# A nanobody against a Lysobacter diphosphokinase

Let's begin with the surface this nanobody covered: a patch of helices and a neighbouring strand, where aromatic side chains lay among charged ones. It belonged to our target, 2-amino-4-hydroxy-6-hydroxymethyldihydropteridine diphosphokinase from Lysobacter. Every structure and binding change you'll meet was computed, and none was measured.

The target: MSATALICLGASDGPRAENLLEAGAQLLAEPGTSLAAVSGLYGDRHYLHTGDATLNLVLALDWRDPPQPQALERRFKRIEAGFGRQRDPRRRMPVPLDIDLLGALDADGPRWQPRYDPGRGYLFHGLSQLPLAPLQAALDALQRQRGFRGEDNAHGFYAYAGVGFVRRYLIERAAQLRDAGQREAG

The starting nanobody: QVQLQESGGGLVQAGGSLRLSCAASGQTSSLDAVGWFRQAPGKEREFVALIFWSGGITYYADSVQGRFTISRDNAETTVYLQMNSLKPEDTAVYYCAASSLSIDTRAEAYNYWGQGTQVTVSS

In silico complex, binder last:
């Protein structure tokens, strides 16, 4: 049975919106991939003027032939490197693009990766924008269980680009990427 | 508050070109996007093109893709719409619009509007 992947993209440095949109399109452009849902681009107001401000985008992707989680992570690292992501354990490095697998979703609801808490404000805000019934049911239950701790930043998030624009942009850009790849392959 | 003033409209023969300008003034640092919309007589206002205020991503309606180019000088608060290969169907009042709320192709997302400039394309 196929499952929907829930993916969060973040960008804190460089041309943040451009990097998110191009990376999302690259993910969508892979063979056998379709877009189940997407959020808008959004950010946290608390960090607007700190130089560390992050924009985020949440994607839900379906695959005809779903890859293993480790294969997805290798692909994410490859895409991140294409936007100039460098890592140095001795110091803080710029983050032009970060791609995280949050979990998988099926008709019974989400199965979260252990290191991601969907109640964290930036994750909850993005996931809440996806019109996927089993996901929204799980998020409602989480909100009731914890109160609104995920929303303790809710008044501090802003929409940088609307869902409608992001969805149309990703679909059209992914199609362009597929067409360019087919011409080269021949 | 942001004020927008369009210029550059006029009469042109089919196949010709025009460049529209939109001068933005006031608190322009708060903007997320600037776009162009148009309205022909008896029709609904329609999206033409937008540009992100920061970073310069552009996006176009299908009807103008490949013929129109939206641009902005990085040091300026002026946005341009270069219109090439004009057709009679491009005849409309063109409106500059700006948003400090979100980036979208729907007119409802834009909270600042210019007065409009007429473009007439004769056959």

Numbering runs sequentially along each chain, without an antibody scheme. At each step, a script made replacements in the incumbent, the best design so far.

## Step 1: G55R and L101S

Together, G55R and L101S made the nanobody bind better in the prediction. In CDR2, G55 had only grazed the target's E18, whereas arginine lay against the target's P15 and made a backbone hydrogen bond with E18. Position 101, in CDR3, stayed peripheral.

The binder's D32 and S54 also gained hydrogen bonds, to the target's Y160 and E18 respectively, while its I103 lost contact with A161 and G162. We can't credit either replacement alone, and both were carried forward.

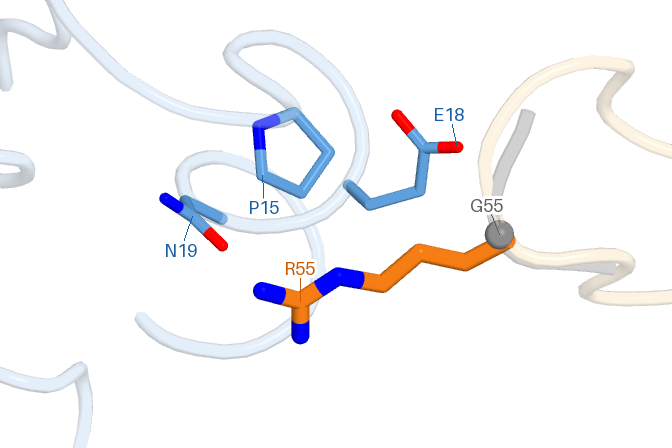
G55R near the target's P15, E18 and N19, with the old binder laid onto the new pose, the old side chain gray, the new one orange and target residues blue. Only one of the repeated predictions is pictured each time, with dashes for its possible hydrogen bonds; some don't hold up in repeat predictions, and the text doesn't count them.

## Step 2: S102G

The S102G variant was dropped as a worse predicted binder. The CDR3 serine had rested against the target's Y160, and with glycine the complex could not be placed reliably. Losing that contact, or loosening the loop, may have been responsible.

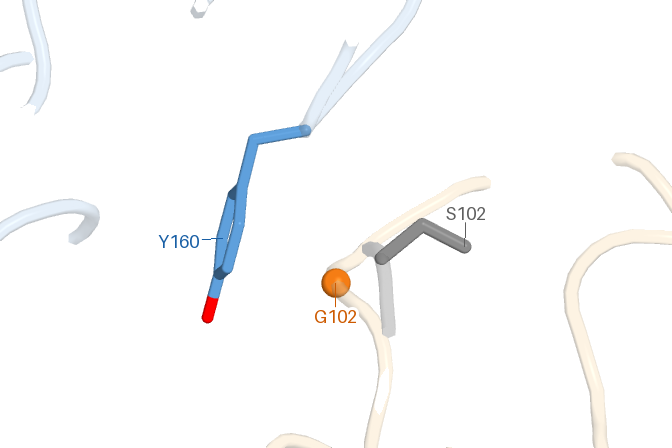
S102G beside the target's Y160.

## Step 3: D104S

The thing to know about D104S is that it greatly weakened the modelled interaction. This CDR3 aspartate had hydrogen-bonded to the backbone of the target's G162, and serine left the binding geometry uncertain. Perhaps the loop needed that bond in this incumbent.

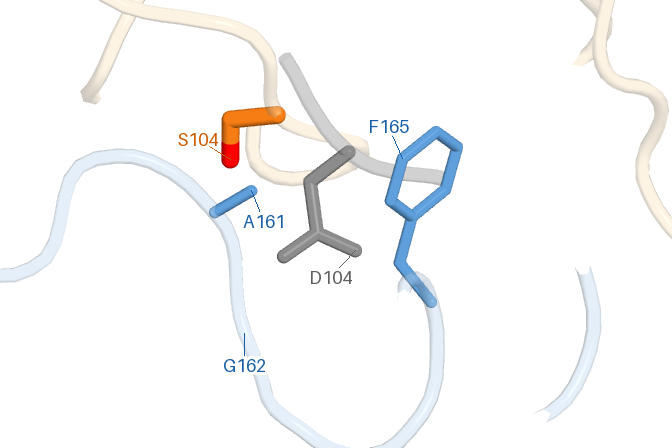
D104S with the target's A161, G162 and F165.

## Step 4: S102D

The S102D variant was predicted to be a far worse binder than the incumbent. It put a charge where serine had met the target's Y160, and no dependable arrangement emerged. A carboxylate is costly to shield from water, which could make it a poor neighbour for that ring.

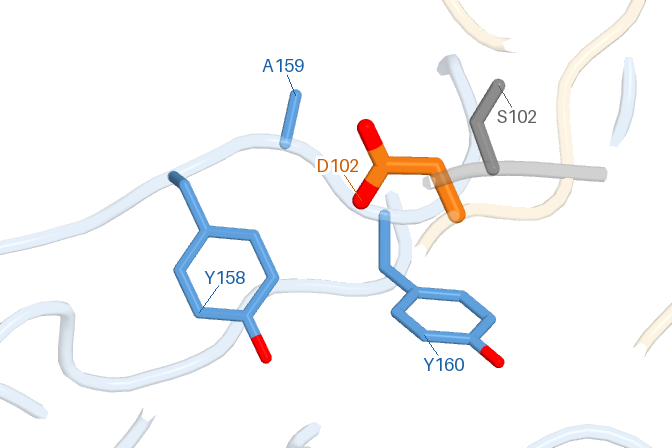
S102D near the target's Y158, A159 and Y160.

## Step 5: Y59S

Relative to the incumbent, Y59S made the computed interaction much weaker. This CDR2 tyrosine had spread across F165, Y169 and E172 on a target helix. Serine kept a hydroxyl but presumably couldn't cover that surface, and the nanobody's placement became doubtful.

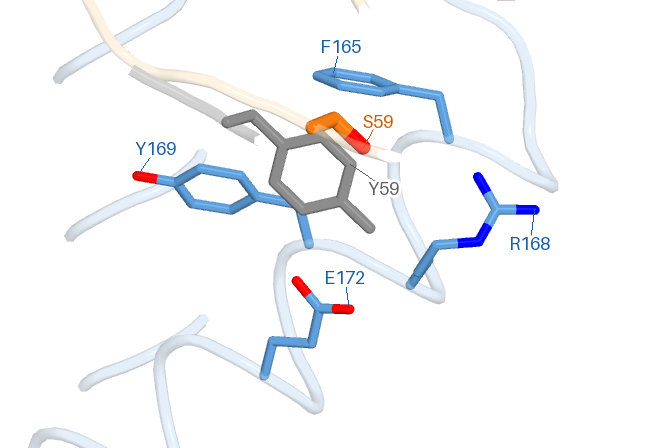
Y59S facing the target's F165, R168, Y169 and E172.

## Step 6: F52I

With F52I, the nanobody was expected to bind far worse. The CDR2 phenylalanine had leaned on the target's E18 and L21, and isoleucine gave no trustworthy complex. Both are hydrophobic, so I'd infer that the flat ring's shape mattered.

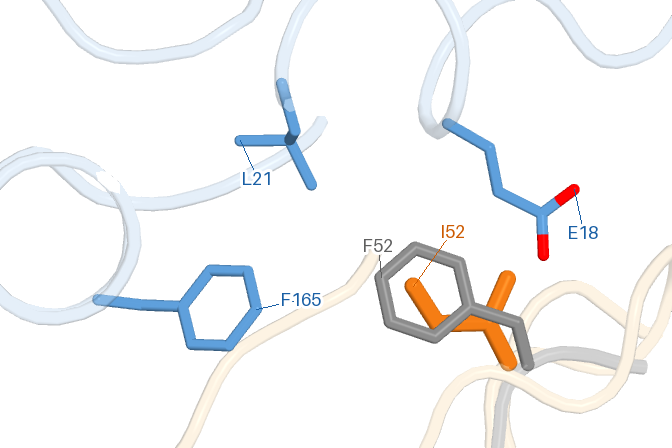
F52I among the target's E18, L21 and F165.

## Step 7: D32G

We set the D32G variant aside, since its predicted binding was worse. This CDR1 aspartate had both touched and hydrogen-bonded to the target's Y160. Glycine has no side chain for either job, which may explain why the pose became uncertain.

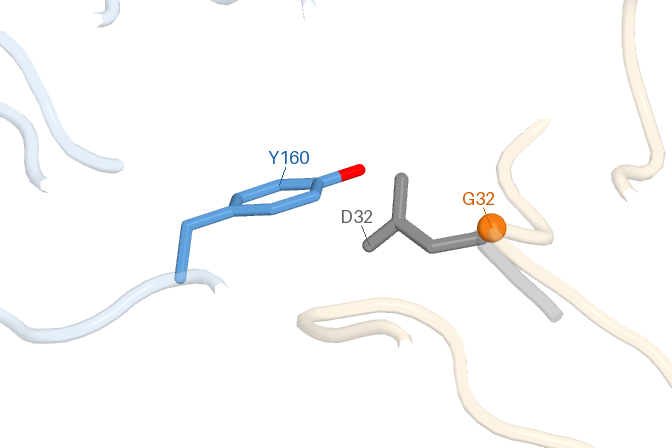
D32G next to the target's Y160.

## Step 8: I103V

What you should know about I103V is that it strengthened the modelled interaction, and so it joined the incumbent. Valine, in CDR3, kept isoleucine's contact and backbone-to-backbone hydrogen bond with the target's Y160, but gave up F165.

Elsewhere, the binder's G56 and I57 gained backbone hydrogen bonds with the target's E18, while its Y59 left E172. The shorter side chain may have let CDR2 settle more snugly.

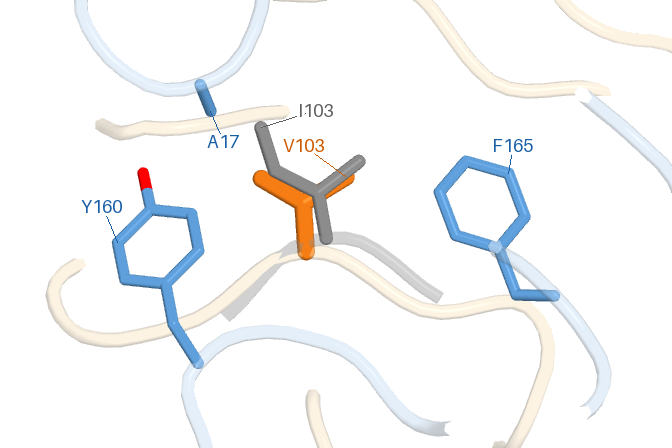
I103V with the target's A17, Y160 and F165.

## Step 9: I57G

The I57G variant was a better predicted binder than the incumbent, and took its place. Isoleucine, in CDR2, had pressed against the target's E18 and Y169 and made a backbone hydrogen bond with E18. Glycine merely brushed them.

But look at the neighbours: the binder's L50 now met the target's F165, F52 reached Y169, and S54 met P15 while losing its hydrogen bond to E18. Removing bulk apparently made room for other residues to fit.

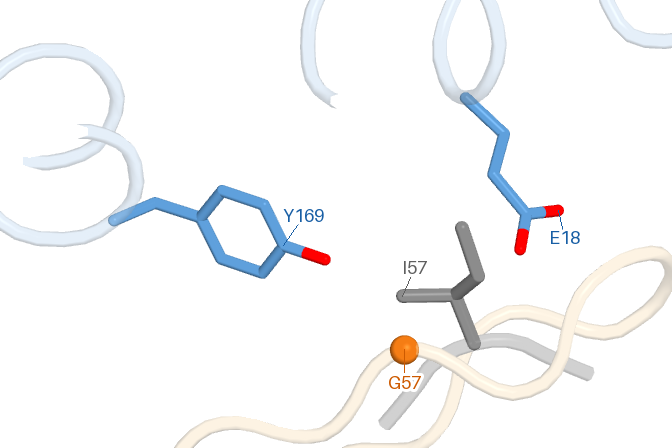
I57G near the target's E18 and Y169.

## Step 10: A109V

Compared with the incumbent, A109V made the computed interaction neither appreciably stronger nor weaker. Neither residue at this CDR3 position held a lasting contact with the target, so the extra bulk probably had nothing to act on. Alanine stayed.

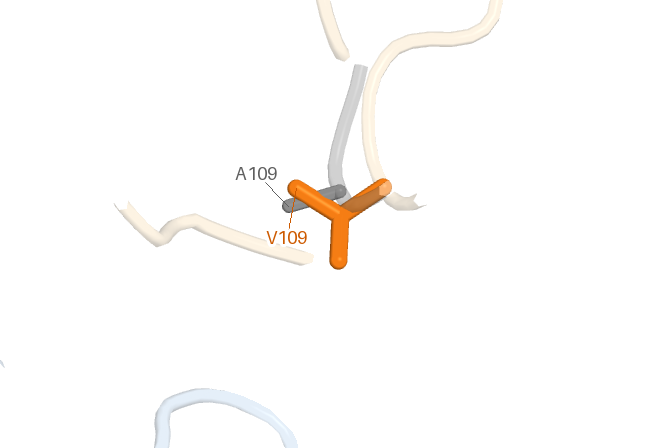
A109V, with no target residue close enough to draw.

## Step 11: S102V

S102V made the nanobody bind far worse, according to the prediction. By now serine only skimmed the target's Y160, and valine actually made fuller contact, so the contacts don't explain the loss. With glycine and aspartate also unfavourable, I suspect that serine's small, neutral, polar side chain suited the loop's shape.

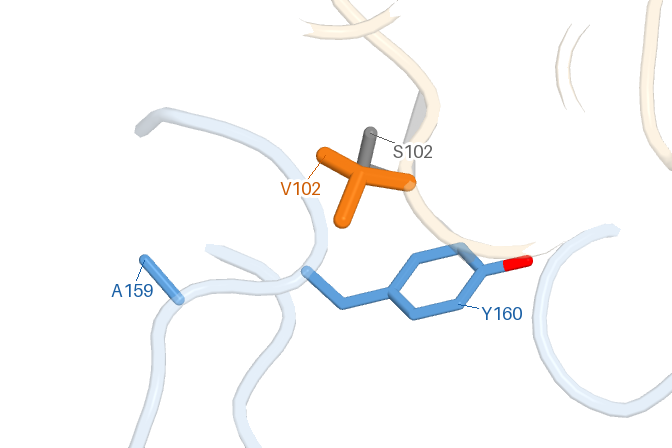
S102V beside the target's A159 and Y160.

## Step 12: F52Y

The F52Y variant was discarded, with much poorer modelled binding. Phenylalanine had nestled among the target's E18, L21, F165 and Y169, and adding just a hydroxyl left no convincing pose. Taken with isoleucine, that suggested a close-fitting site for an unadorned ring.

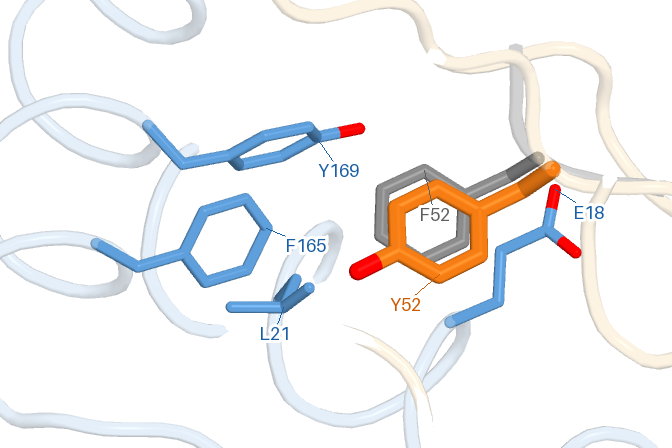
F52Y among the target's E18, L21, F165 and Y169.

## Step 13: Y59D

The point about Y59D is that it weakened the predicted interaction. Tyrosine had covered the target's F165, R168 and Y169 and hydrogen-bonded to R168. Aspartate kept F165 and formed a salt bridge with R168, but lost Y169 and brought its negative charge close to the target's E172. As with serine, a small side chain seemed a poor substitute for the broad ring.

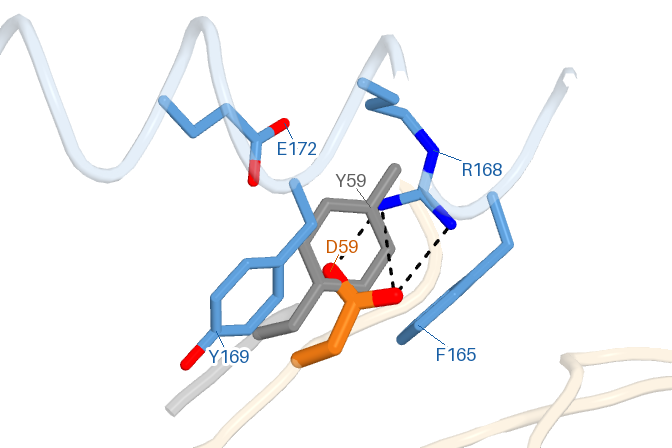
Y59D facing the target's F165, R168, Y169 and E172.

## Step 14: R55K

The R55K variant was computed to be about as good a binder as the incumbent. Lysine preserved arginine's contact and backbone hydrogen bond with the target's E18, and exchanged contact with F83 for a hydrogen bond to N19. Either long, positive side chain seemed acceptable, and arginine remained.

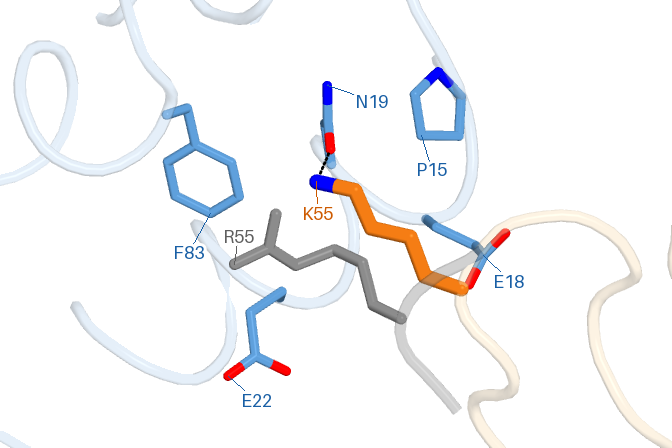
R55K with the target's P15, E18, N19, E22 and F83.

## Step 15: D104G

Relative to the incumbent, D104G made the predicted interaction stronger, and it was kept. Aspartate no longer bonded to the target's G162, and only grazed it and F165. Glycine just brushed F165, while the binder's V103, which had drifted back onto F165, traded it for A161.

Why the contrast with serine here? The aspartate's bond may have become dispensable, or glycine may have allowed a backbone shape that serine couldn't. The incumbents differed, so we can't separate those explanations.

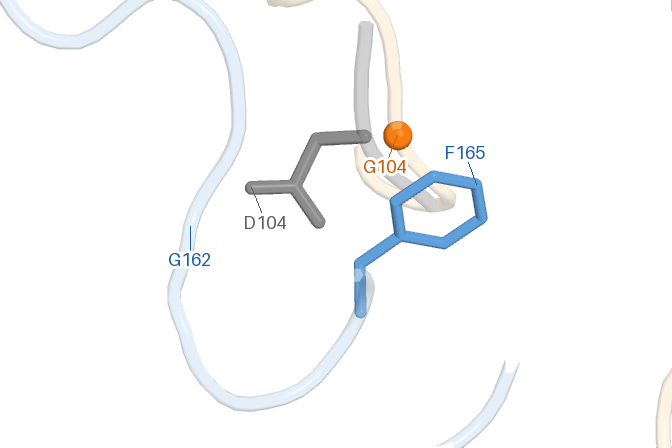
D104G near the target's G162 and F165.

## Step 16: L50P

L50P made the nanobody bind far worse in the model. Leucine, at the start of CDR2, had rested on the target's F165, and proline left the complex poorly defined. Proline lacks a backbone NH and restricts the chain, so it may have distorted the strand as well as losing that contact.

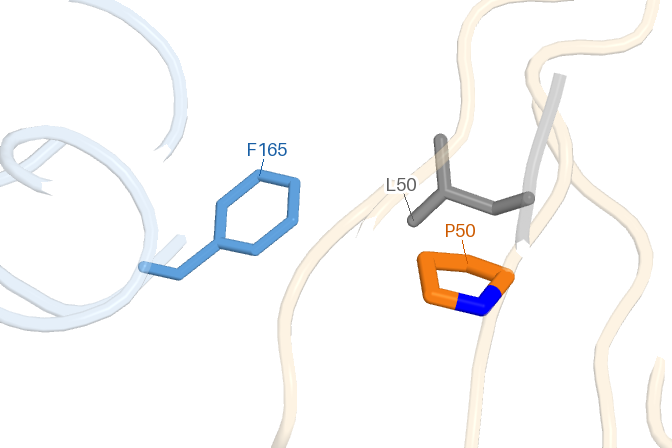
L50P beside the target's F165.

## What this target wants from a binder

The best design overall carried G55R, I57G, L101S, V at position 103 from I103V, and D104G. Its predicted binding was far better than the start's, with a confidently modelled interface.

The final nanobody: QVQLQESGGGLVQAGGSLRLSCAASGQTSSLDAVGWFRQAPGKEREFVALIFWSRGGTYYADSVQGRFTISRDNAETTVYLQMNSLKPEDTAVYYCAASSSSVGTRAEAYNYWGQGTQVTVSS

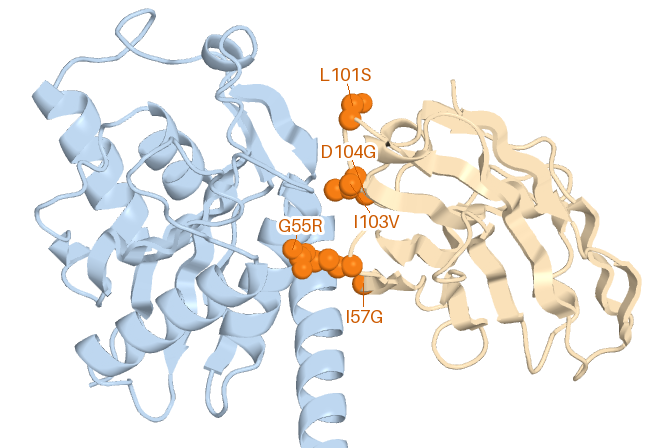
The whole final complex, with the target pale blue, the binder pale orange and side chains that differ from the start as orange spheres.

So what did the predictions favor? Around the target's L21, F165 and Y169, they favored a hydrophobic and aromatic face on the binder: L50, phenylalanine specifically at 52, and the broad tyrosine at 59. At the target's E18, they favored backbone hydrogen bonds involving binder positions 54 to 56, with arginine or lysine at 55 and glycine leaving room at 57.

At the target's Y160, they favored the binder's D32 as a hydrogen-bond partner, serine at 102, and a compact valine at 103 pairing backbone to backbone. Glycine suited 104 once the aspartate's bond had gone.

They argued against proline at 50, reshaping the ring at 52, shrinking 59, stripping the side chain from 32, and every substitute tried at 102. Added contact alone was no guide, as even a new salt bridge came with weaker predicted binding.